Mutations in a minibinder against a Facklamia lactis SGNH/GDSL hydrolase

The target was an SGNH/GDSL hydrolase family protein from Facklamia lactis, with the sequence: MKKILFIGHSVLAFYSKEQIDQWQIVNRAKQGTIAKDGWKLIEEEEILINEFEAVFIMYGINEVYYQFNERLVTDYLEKIVRKVRDSSGHLPLIIAPIMKTWPTKRLQPLKIQKINQKIIELARDYDCVLFNWEEFYDLKDEADKKYSMDGIHLNSAGYLLFERGLSRILANLYN

The starting design was a 63-residue minibinder, with the sequence: MSKEKLEKVIREAYKNAGNPKDENGNILSFEEFKKKFEKSSIGEELIKIGSDAESVYGIVYPI

Backbone model:
């Protein structure tokens, strides 16, 4: 059975299943984390990247929320991606851009958009697969209440939709 | 930001968290919460930039 590593914040950490289709999930995502934490996790050598057939990476929302410099997201995401590529040059890497939220003072759409443009460029430069959030948005291009608990986190319907999107990606990785 | 101001921010976060728990479900004391917060990467970055109480105001849990 192929293994996928999850690293990221609460949206990924709260995905509760240990398996999707023929993939075993090793979920190392944790609430309240930033991309720097993902880098530290990889550097501590407790995770052997070569034991996995894919890695799913989801960081950025906390850095936006706490109004940190956007380079704290993009520089550390690049460090993570480079480390994985150095360990396994062709390992499928799935990166989720920051899901658009309900706008607030701290969750500004233009900042999310700017960081996401850099995440898209990073994914292109390192041959990563981008997770597609488009089905999660309403007509105002904000998190749809149908799938969102609070404009940031997914509800049960949101996790079913997330599982479908990830399953579609996983089905194509080794074909 | 001074250490005094940062502690005010952490105390507001603790209050808003409503009896935050560790990974075993045990309720954290303020000192335990503060120690975890200060050692987290979010806490470290807030200390560097000197964020005020507004940065954590209204947050029940980290994302």
């Amino acid at each position: 059975m192929k293994k996928i590593l999850f690293i990221g914040h609460s949206v990924l950490a709260f995905y509760s299943k240990e398996q999707i289709d023929q993939w075993q999930i090793v979920n190392r995502a944790k609430q309240g984390t930033i991309a720097k934490d993902g880098w530290k996790l990889i550097e501590e050598e407790e995770i052997l990247i070569n034991e996995f057939e894919a890695v799913f990476i989801m960081y950025g929302i906390n850095e936006v929320y706490y109004q940190f410099n956007e380079r704290l997201v993009t520089d550390y995401l690049e460090k993570i991606v480079r480390k994985v590529r150095d360990s396994s040059g062709h390992l499928p890497l799935i990166i989720a851009p920051i899901m658009k939220t309900w706008p607030t003072k701290r969750l500004q759409p233009l900042k999310i958009q700017k960081i996401n443009q850099k995440i898209i460029e990073l994914a292109r430069d390192y041959d990563c697969v981008l997770f597609n959030w488009e089905e999660f948005y309403d007509l105002k291009d904000e998190a749809d209440k149908k799938y969102s608990m609070d404009g940031i986190h997914l509800n049960s319907a949101g996790y079913l939709l997330f599982e479908r999107g990830l399953s579609r990606i996983l089905a194509n990785l080794y074909n | 930001m001074s250490k005094e101001k940062l502690e005010k921010v952490i105390r507001e976060a603790y209050k808003n968290a409503g009896n935050p728990k560790d990974e075993n479900g045990n309720i954290l004391s303020f000192e335990e919460f503060k120690k975890k917060f200060e050692k987290s990467s979010i806490g470290e970055e807030l200390i560097k930039i000197g964020s005020d109480a507004e940065s954590v105001y209204g947050i029940v849990y980290p994302i």

All structures and effects on binding reported here were computed, and none was measured experimentally.

In this binder, E54D was predicted to make little difference to binding. E54, in helix 4, had formed a backbone hydrogen bond with target R106, whereas the shorter aspartate made no lasting contact. That bond apparently contributed little in this setting, and the starting design remained the template for further mutation.

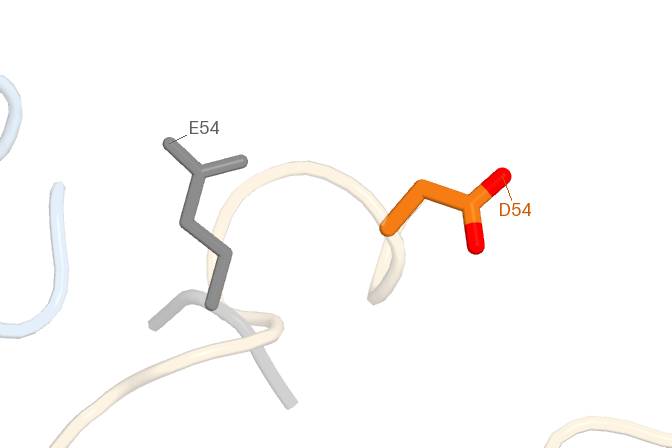
E54D, with the old binder laid onto the new pose, the old side chain gray and the new one orange; target residues, blue in other close-ups, are too distant to be drawn. Only one of the repeated predictions is pictured each time, with dashes for its possible hydrogen bonds; the text goes by what most predictions agree on, which may be fewer bonds.

With I49M, the modelled complex seemed about as tightly bound as before. Isoleucine and methionine at this helix 3 position both lay against target F68, suggesting that either hydrophobic side chain could cover the ring. Binder V60 gained a backbone hydrogen bond to target Y65 without evident benefit, and the mutation was not kept.

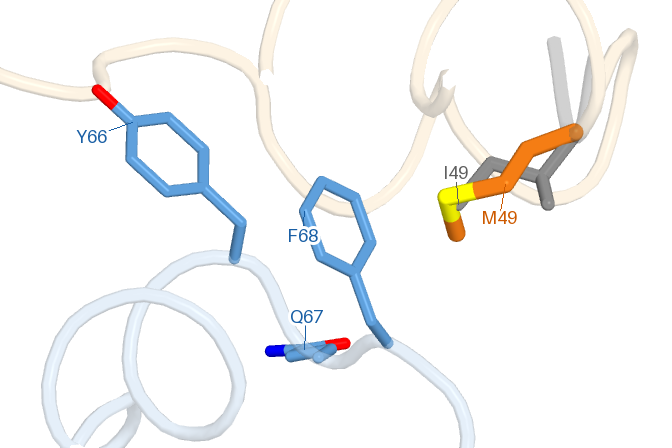
I49M beside target Y66, Q67 and F68.

S41Y was expected to weaken binding greatly. S41, in helix 3, had rested against target I34 and hydrogen-bonded to target D37 and K40. The mutant could not be placed reliably on the target, so its contacts were unknown, but an aromatic ring was probably too large for the space that serine occupied. The template was unchanged.

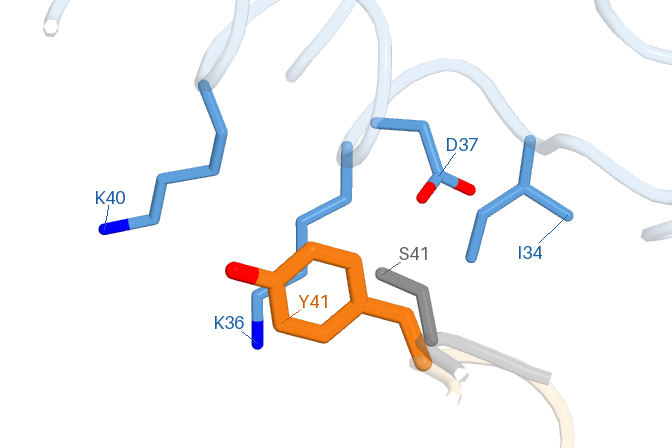
S41Y with target I34, K36, D37 and K40.

Upon S55F, the complex was predicted to form about as readily. In helix 4, the backbone hydrogen bond from S55 to target R106 gave way to packing of phenylalanine against the same arginine, and binder V60 again bonded to target Y65. The exchange appeared roughly even, and serine stayed.

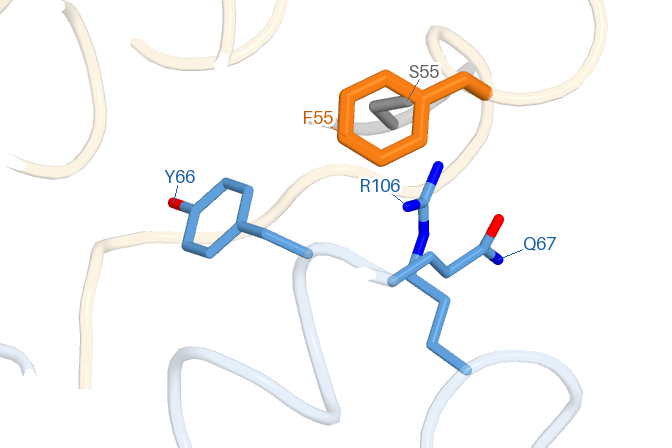
S55F near target Y66, Q67 and R106.

For the I63L mutant, computed binding was on a par with the template. Like isoleucine, the C-terminal leucine made backbone hydrogen bonds to target S10 and N62 and packed against target I61, Y65 and I152, as might be expected of an isomer. Added backbone hydrogen bonds from binder Y57 to target R106 and from binder V60 to target Y65 brought no clear advantage, and I63 was retained.

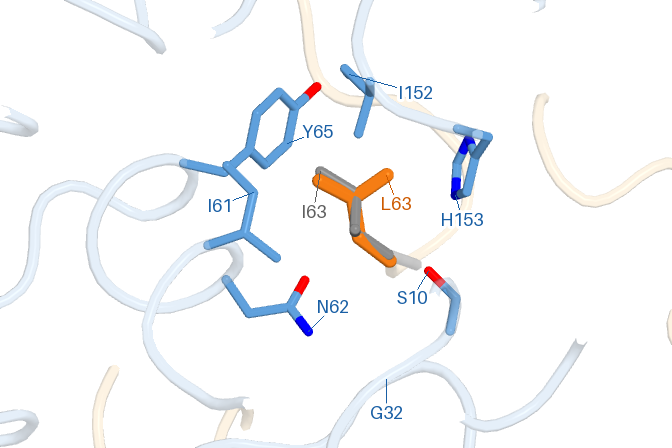
I63L among target S10, I61, N62, Y65 and I152.

In this binder, S55D boosted predicted binding. Aspartate preserved the backbone hydrogen bond to target R106, while binder P62 came to pack against target Y66. The bond from binder V60 to target Y65 also appeared, but it had accompanied neutral mutants too. A plausible reason for the gain was attraction between the new negative charge and the arginine, which neither serine nor phenylalanine could supply, although no salt bridge was seen. The S55D mutant became the template.

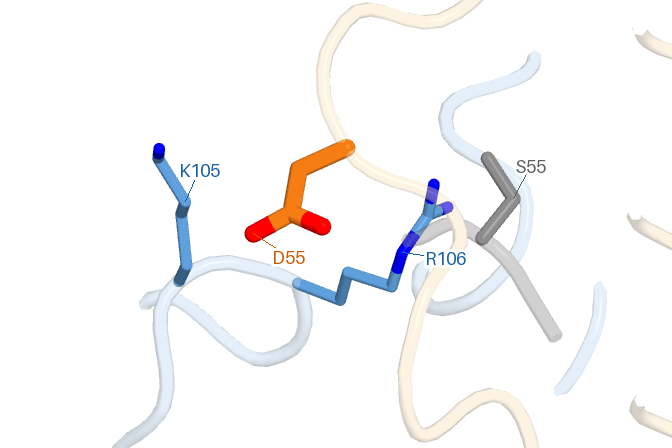
S55D with target K105 and R106, the old binder laid onto the new pose.

With E44S/E45K/L46M/V56I, the modelled complex seemed much more loosely bound, and no dependable binding geometry emerged. In the template, binder E44 and E45 had formed salt bridges with target K40 and K36, respectively. Binder L46 had packed against target Y66 and F68, and binder V56 had only grazed target R106. Removing both acids and pointing a lysine toward target K36 probably spoiled the charge match, but the individual effects could not be separated. None of the mutations was kept.

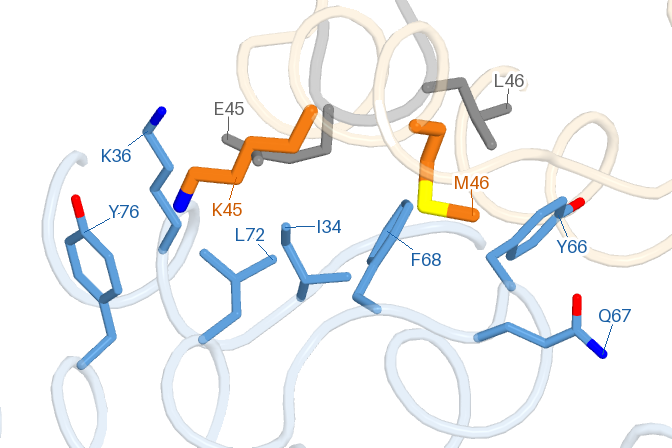
E45K and L46M near target K36, Y66, F68 and L72, the mutant laid onto the earlier design's pose.

K48R was expected to weaken binding. K48, in helix 3, had sat close to the like-charged target K36, whereas arginine made no persistent contact. Elsewhere, binder I59 lost its packing against target R106. The local contacts did not explain the result, since moving a positive charge away from a lysine would ordinarily help. K48 was retained.

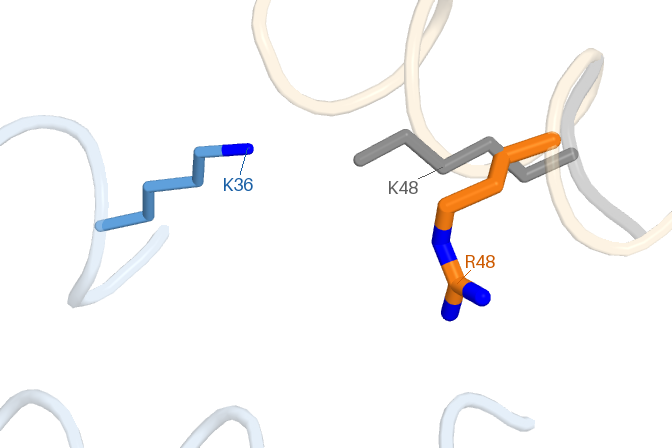
K48R and target K36.

Upon I59A, the complex was predicted to form less readily. I59, in helix 4, had packed against target Y65, Y66 and R106, but alanine reached only Y65. In this template the larger side chain seemed to provide useful nonpolar coverage that a methyl group could not match, and the mutant was set aside.

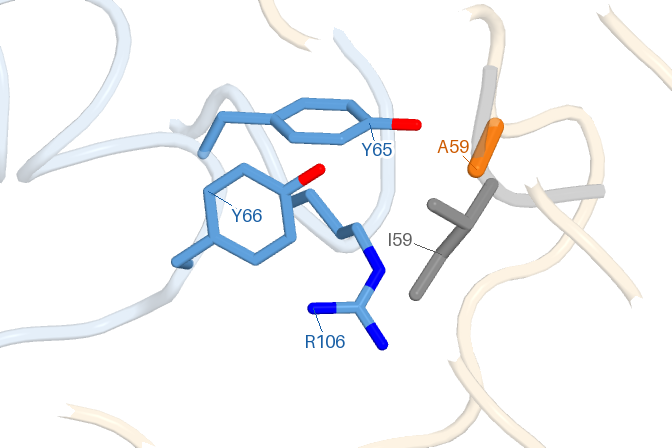
I59A with target Y65, Y66 and R106.

For the E44P mutant, computed binding showed a large loss relative to the template, and the binder's position was uncertain. Proline could not reproduce the salt bridge from E44 to target K40. It also lacks the amide hydrogen needed for helical hydrogen bonding and may have distorted helix 3. Either effect could have contributed, and E44 stayed.

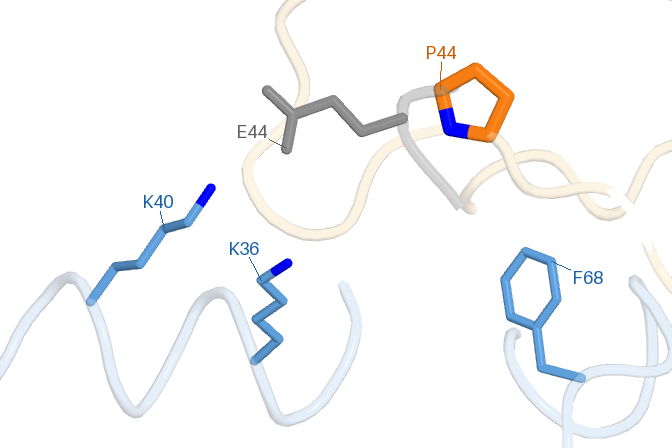
E44P near target K36, K40 and F68, the mutant laid onto the earlier design's pose.

In this binder, E45R sharply reduced predicted binding and was not adopted. E45 had paired its carboxylate with target K36 while packing against target F68 and L72. The mutant gave no trustworthy arrangement from which to read contacts, but reversing the charge presumably replaced attraction to the lysine with repulsion.

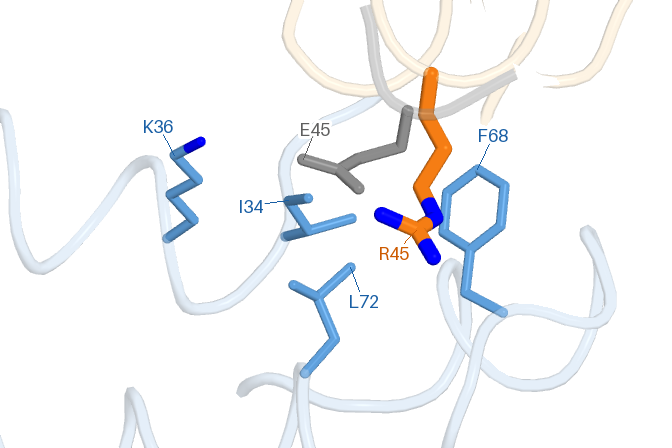
E45R beside target I34, K36, F68 and L72.

With S41N, the modelled complex seemed far more loosely bound. Asparagine packed against target I34, K36 and D37 and kept the hydrogen bond to D37, but lost the one to target K40. Distant contacts also disappeared: binder I59 with target R106, binder P62 with target Y66, and the backbone pairing of binder I63 with target S10. Taken with S41Y, this suggested that even modest extra bulk here could shift the binder. Serine was retained.

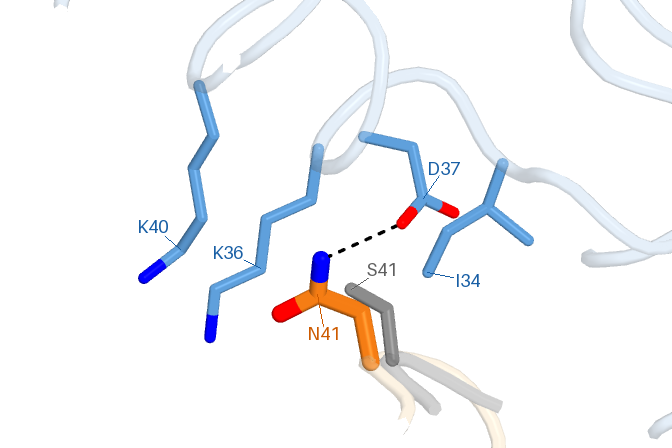
S41N with target I34, K36, D37 and K40.

E45Y was expected to weaken binding severely, and the mutant had no well-defined placement. Although tyrosine might in principle suit target F68 and L72, it was bulkier than glutamate and could not form the salt bridge to target K36. Charge reversal was therefore not required for a large loss at this position. The template again stood.

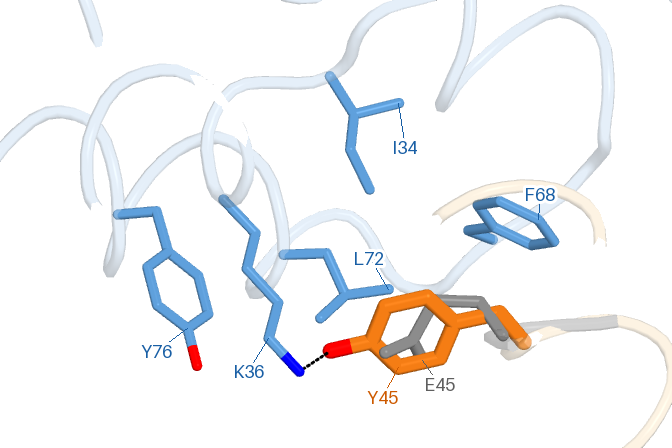
E45Y among target I34, K36, F68, L72 and Y76.

Upon K5E/I42V/S51T/G58S, the complex was predicted to form much more readily. In helix 4, G58 had scarcely reached target Y65, whereas serine packed against target Y66 and hydrogen-bonded to it. In helix 3, V42 kept the contacts of isoleucine with target I34, Y66 and F68 but gave up those with target G32 and N62. Binder positions 5, in helix 1, and 51, in a loop, had no stable target contact before or after.

The surrounding interface also changed. Binder D55 exchanged its backbone hydrogen bond to target R106 for a salt bridge and packed against target Y66, and binder S41 gained contact with target K36. Binder I59 no longer packed against target R106, and binder V60 lost its bond to target Y65. Closer engagement of target Y66 and R106 offered a plausible explanation, but no single mutation could be credited. All four were carried into the new template alongside S55D.

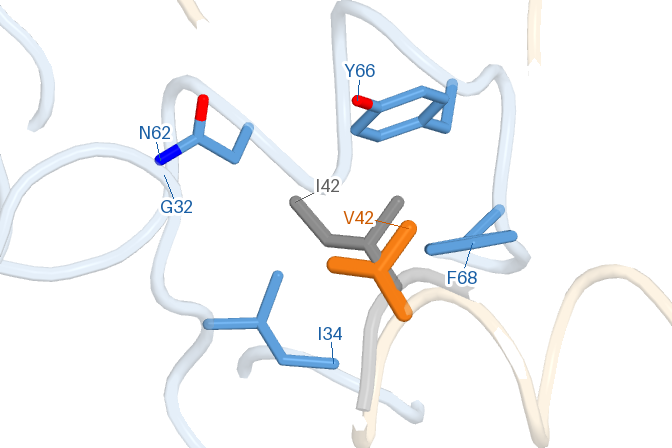
I42V with target G32, I34, N62, Y66 and F68.

For the P62N mutant, computed binding fell far below that of the new template. Asparagine in the C-terminal loop kept the backbone hydrogen bond to target Q31 but lost the packing of proline against target Q31 and G32. Hydrogen bonds from binder S58 to target Y66 and from binder I63 to target Q31 were also lost, although binder I59 gained a backbone bond to target Y66. The proline ring probably both covered the target surface and held the tail in shape, and it was retained.

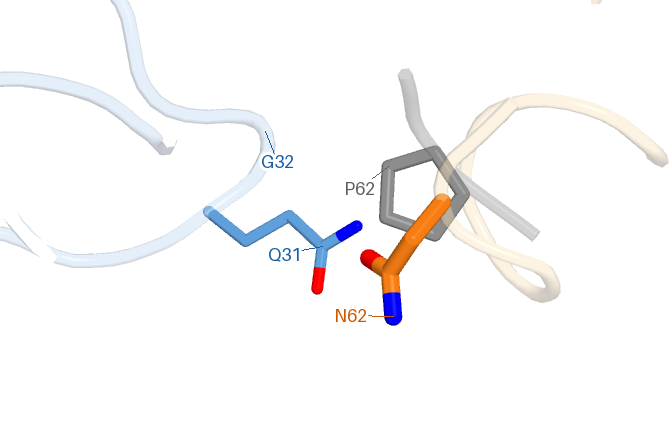
P62N beside target Q31 and G32.

In this binder, E54D greatly reduced predicted binding, although it had been neutral in the starting design. E54 now formed a salt bridge with target R106, while aspartate again made no lasting contact. Being one methylene shorter, it probably could not reach the arginine. Side-chain length thus seemed to matter once there was a salt bridge to lose, and E54 stayed.

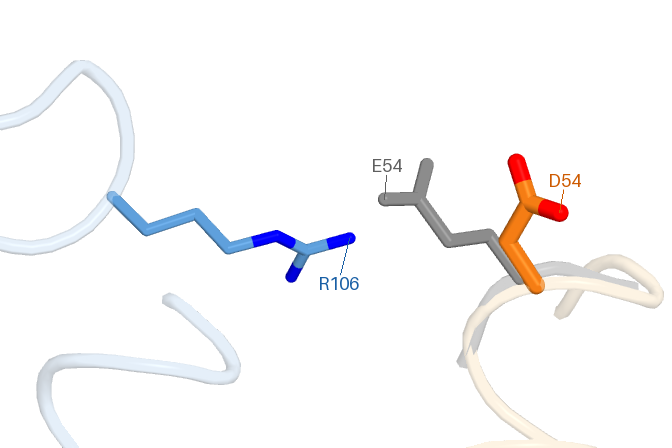
E54D and target R106.

With S41A/E44K/P62S/I63M, the modelled complex seemed much more loosely bound, and its geometry was unreliable. In helix 3, the mutations removed the hydroxyl suited to target D37 and K40 and reversed the charge that had paired with target K36 and K40. In the tail, they replaced the proline lying on target Q31 and G32 and the isoleucine lying on target N62 and Y65. Several of these changes could have been harmful, but their shares were unresolved, and the set was discarded.

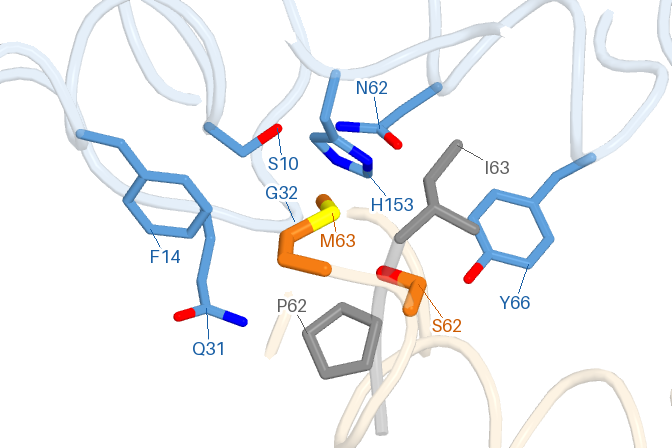
I63M and P62S near target S10, Q31, G32, N62 and Y66.

E45M was expected to weaken binding substantially. Methionine preserved the packing against target F68 and L72 but lost the salt bridge to target K36. Binder E44 also lost its bridge to that lysine, and binder S41 no longer packed against it. New contacts from binder S58 and I59 to target Y66 did not compensate. Together with E45R and E45Y, this pointed to the negative charge as the essential feature of E45, which was kept.

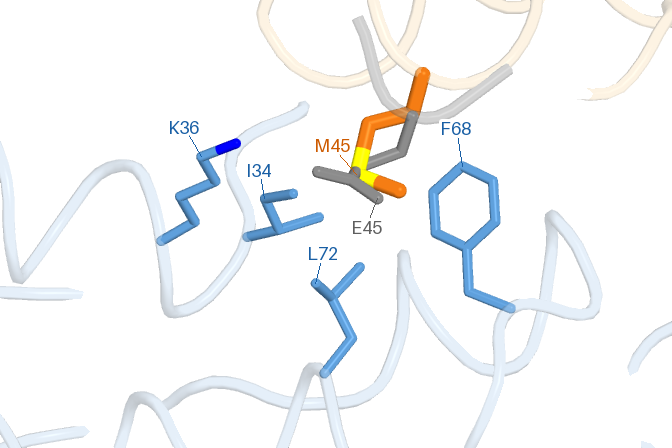
E45M with target I34, K36, F68 and L72.

Upon I59A, the complex was predicted to form more readily, reversing the earlier result for this mutation. Isoleucine had once packed against target Y65, Y66 and R106, but in the current template it only brushed Y66, leaving little to lose. In the mutant, binder A59 and S58 each gained a backbone hydrogen bond to target Y66, while packing of binder S41 on target K36 and of binder V42 on target I34 lapsed. The smaller side chain may have let helix 4 settle closer to the tyrosine. The mutation was kept.

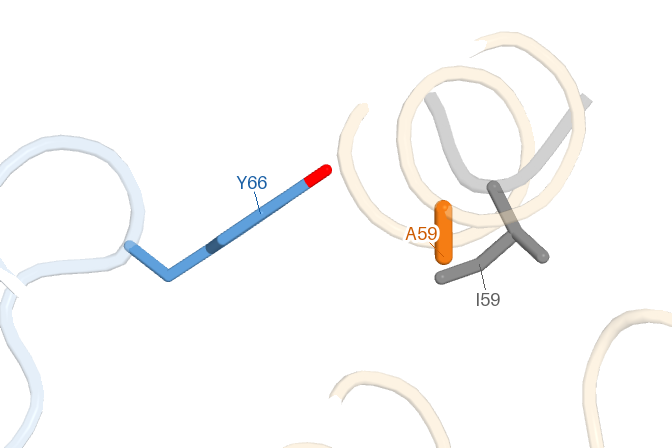
I59A beside target Y66.

The best design overall was therefore K5E/I42V/S51T/S55D/G58S/I59A, which had a confidently modelled interface and was predicted to bind far better than the starting design. Its sequence was: MSKEELEKVIREAYKNAGNPKDENGNILSFEEFKKKFEKSSVGEELIKIGTDAEDVYSAVYPI

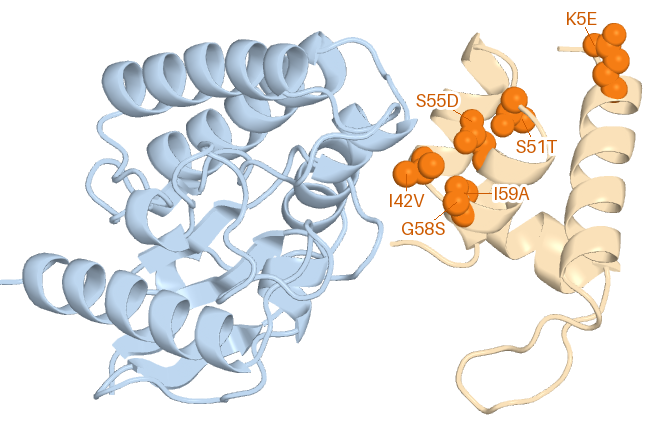
The whole final complex, with the target pale blue, the binder pale orange and the side chains that differ from the start as orange spheres.

Overall, the predictions favored a binder that offered acidic side chains to target K36, K40 and R106 and nonpolar ones to target Y66 and F68. In binder helix 3, this meant a small hydrogen-bonding serine at 41 and glutamate at 45. Glutamate was also favored at 44, although it was replaced only by proline or in combination with other mutations. Binder V42, L46 and I49 covered the target's aromatic rings, with methionine tolerated at 49. Lysine was preferred to arginine at 48, for reasons that remained unclear.

In binder helix 4, the predictions favored a glutamate at 54, long enough to reach target R106, and an aspartate at 55 to pair with the same arginine. Serine at 58, never tested alone, and alanine at 59 engaged target Y66, but alanine was preferred only once isoleucine had lost its packing role. In the binder's tail, proline was favored at 62 against target Q31 and G32. Position 63 held an aliphatic residue against target Y65, with leucine equivalent to isoleucine in the starting design.

The predictions disfavored larger side chains at binder position 41, neutral or positive residues at 45, proline at 44, asparagine in place of P62, and shortening of E54 once it formed a salt bridge. The preferences at 54 and 59 depended on the rest of the binder, so they would need rechecking after any rearrangement of the interface.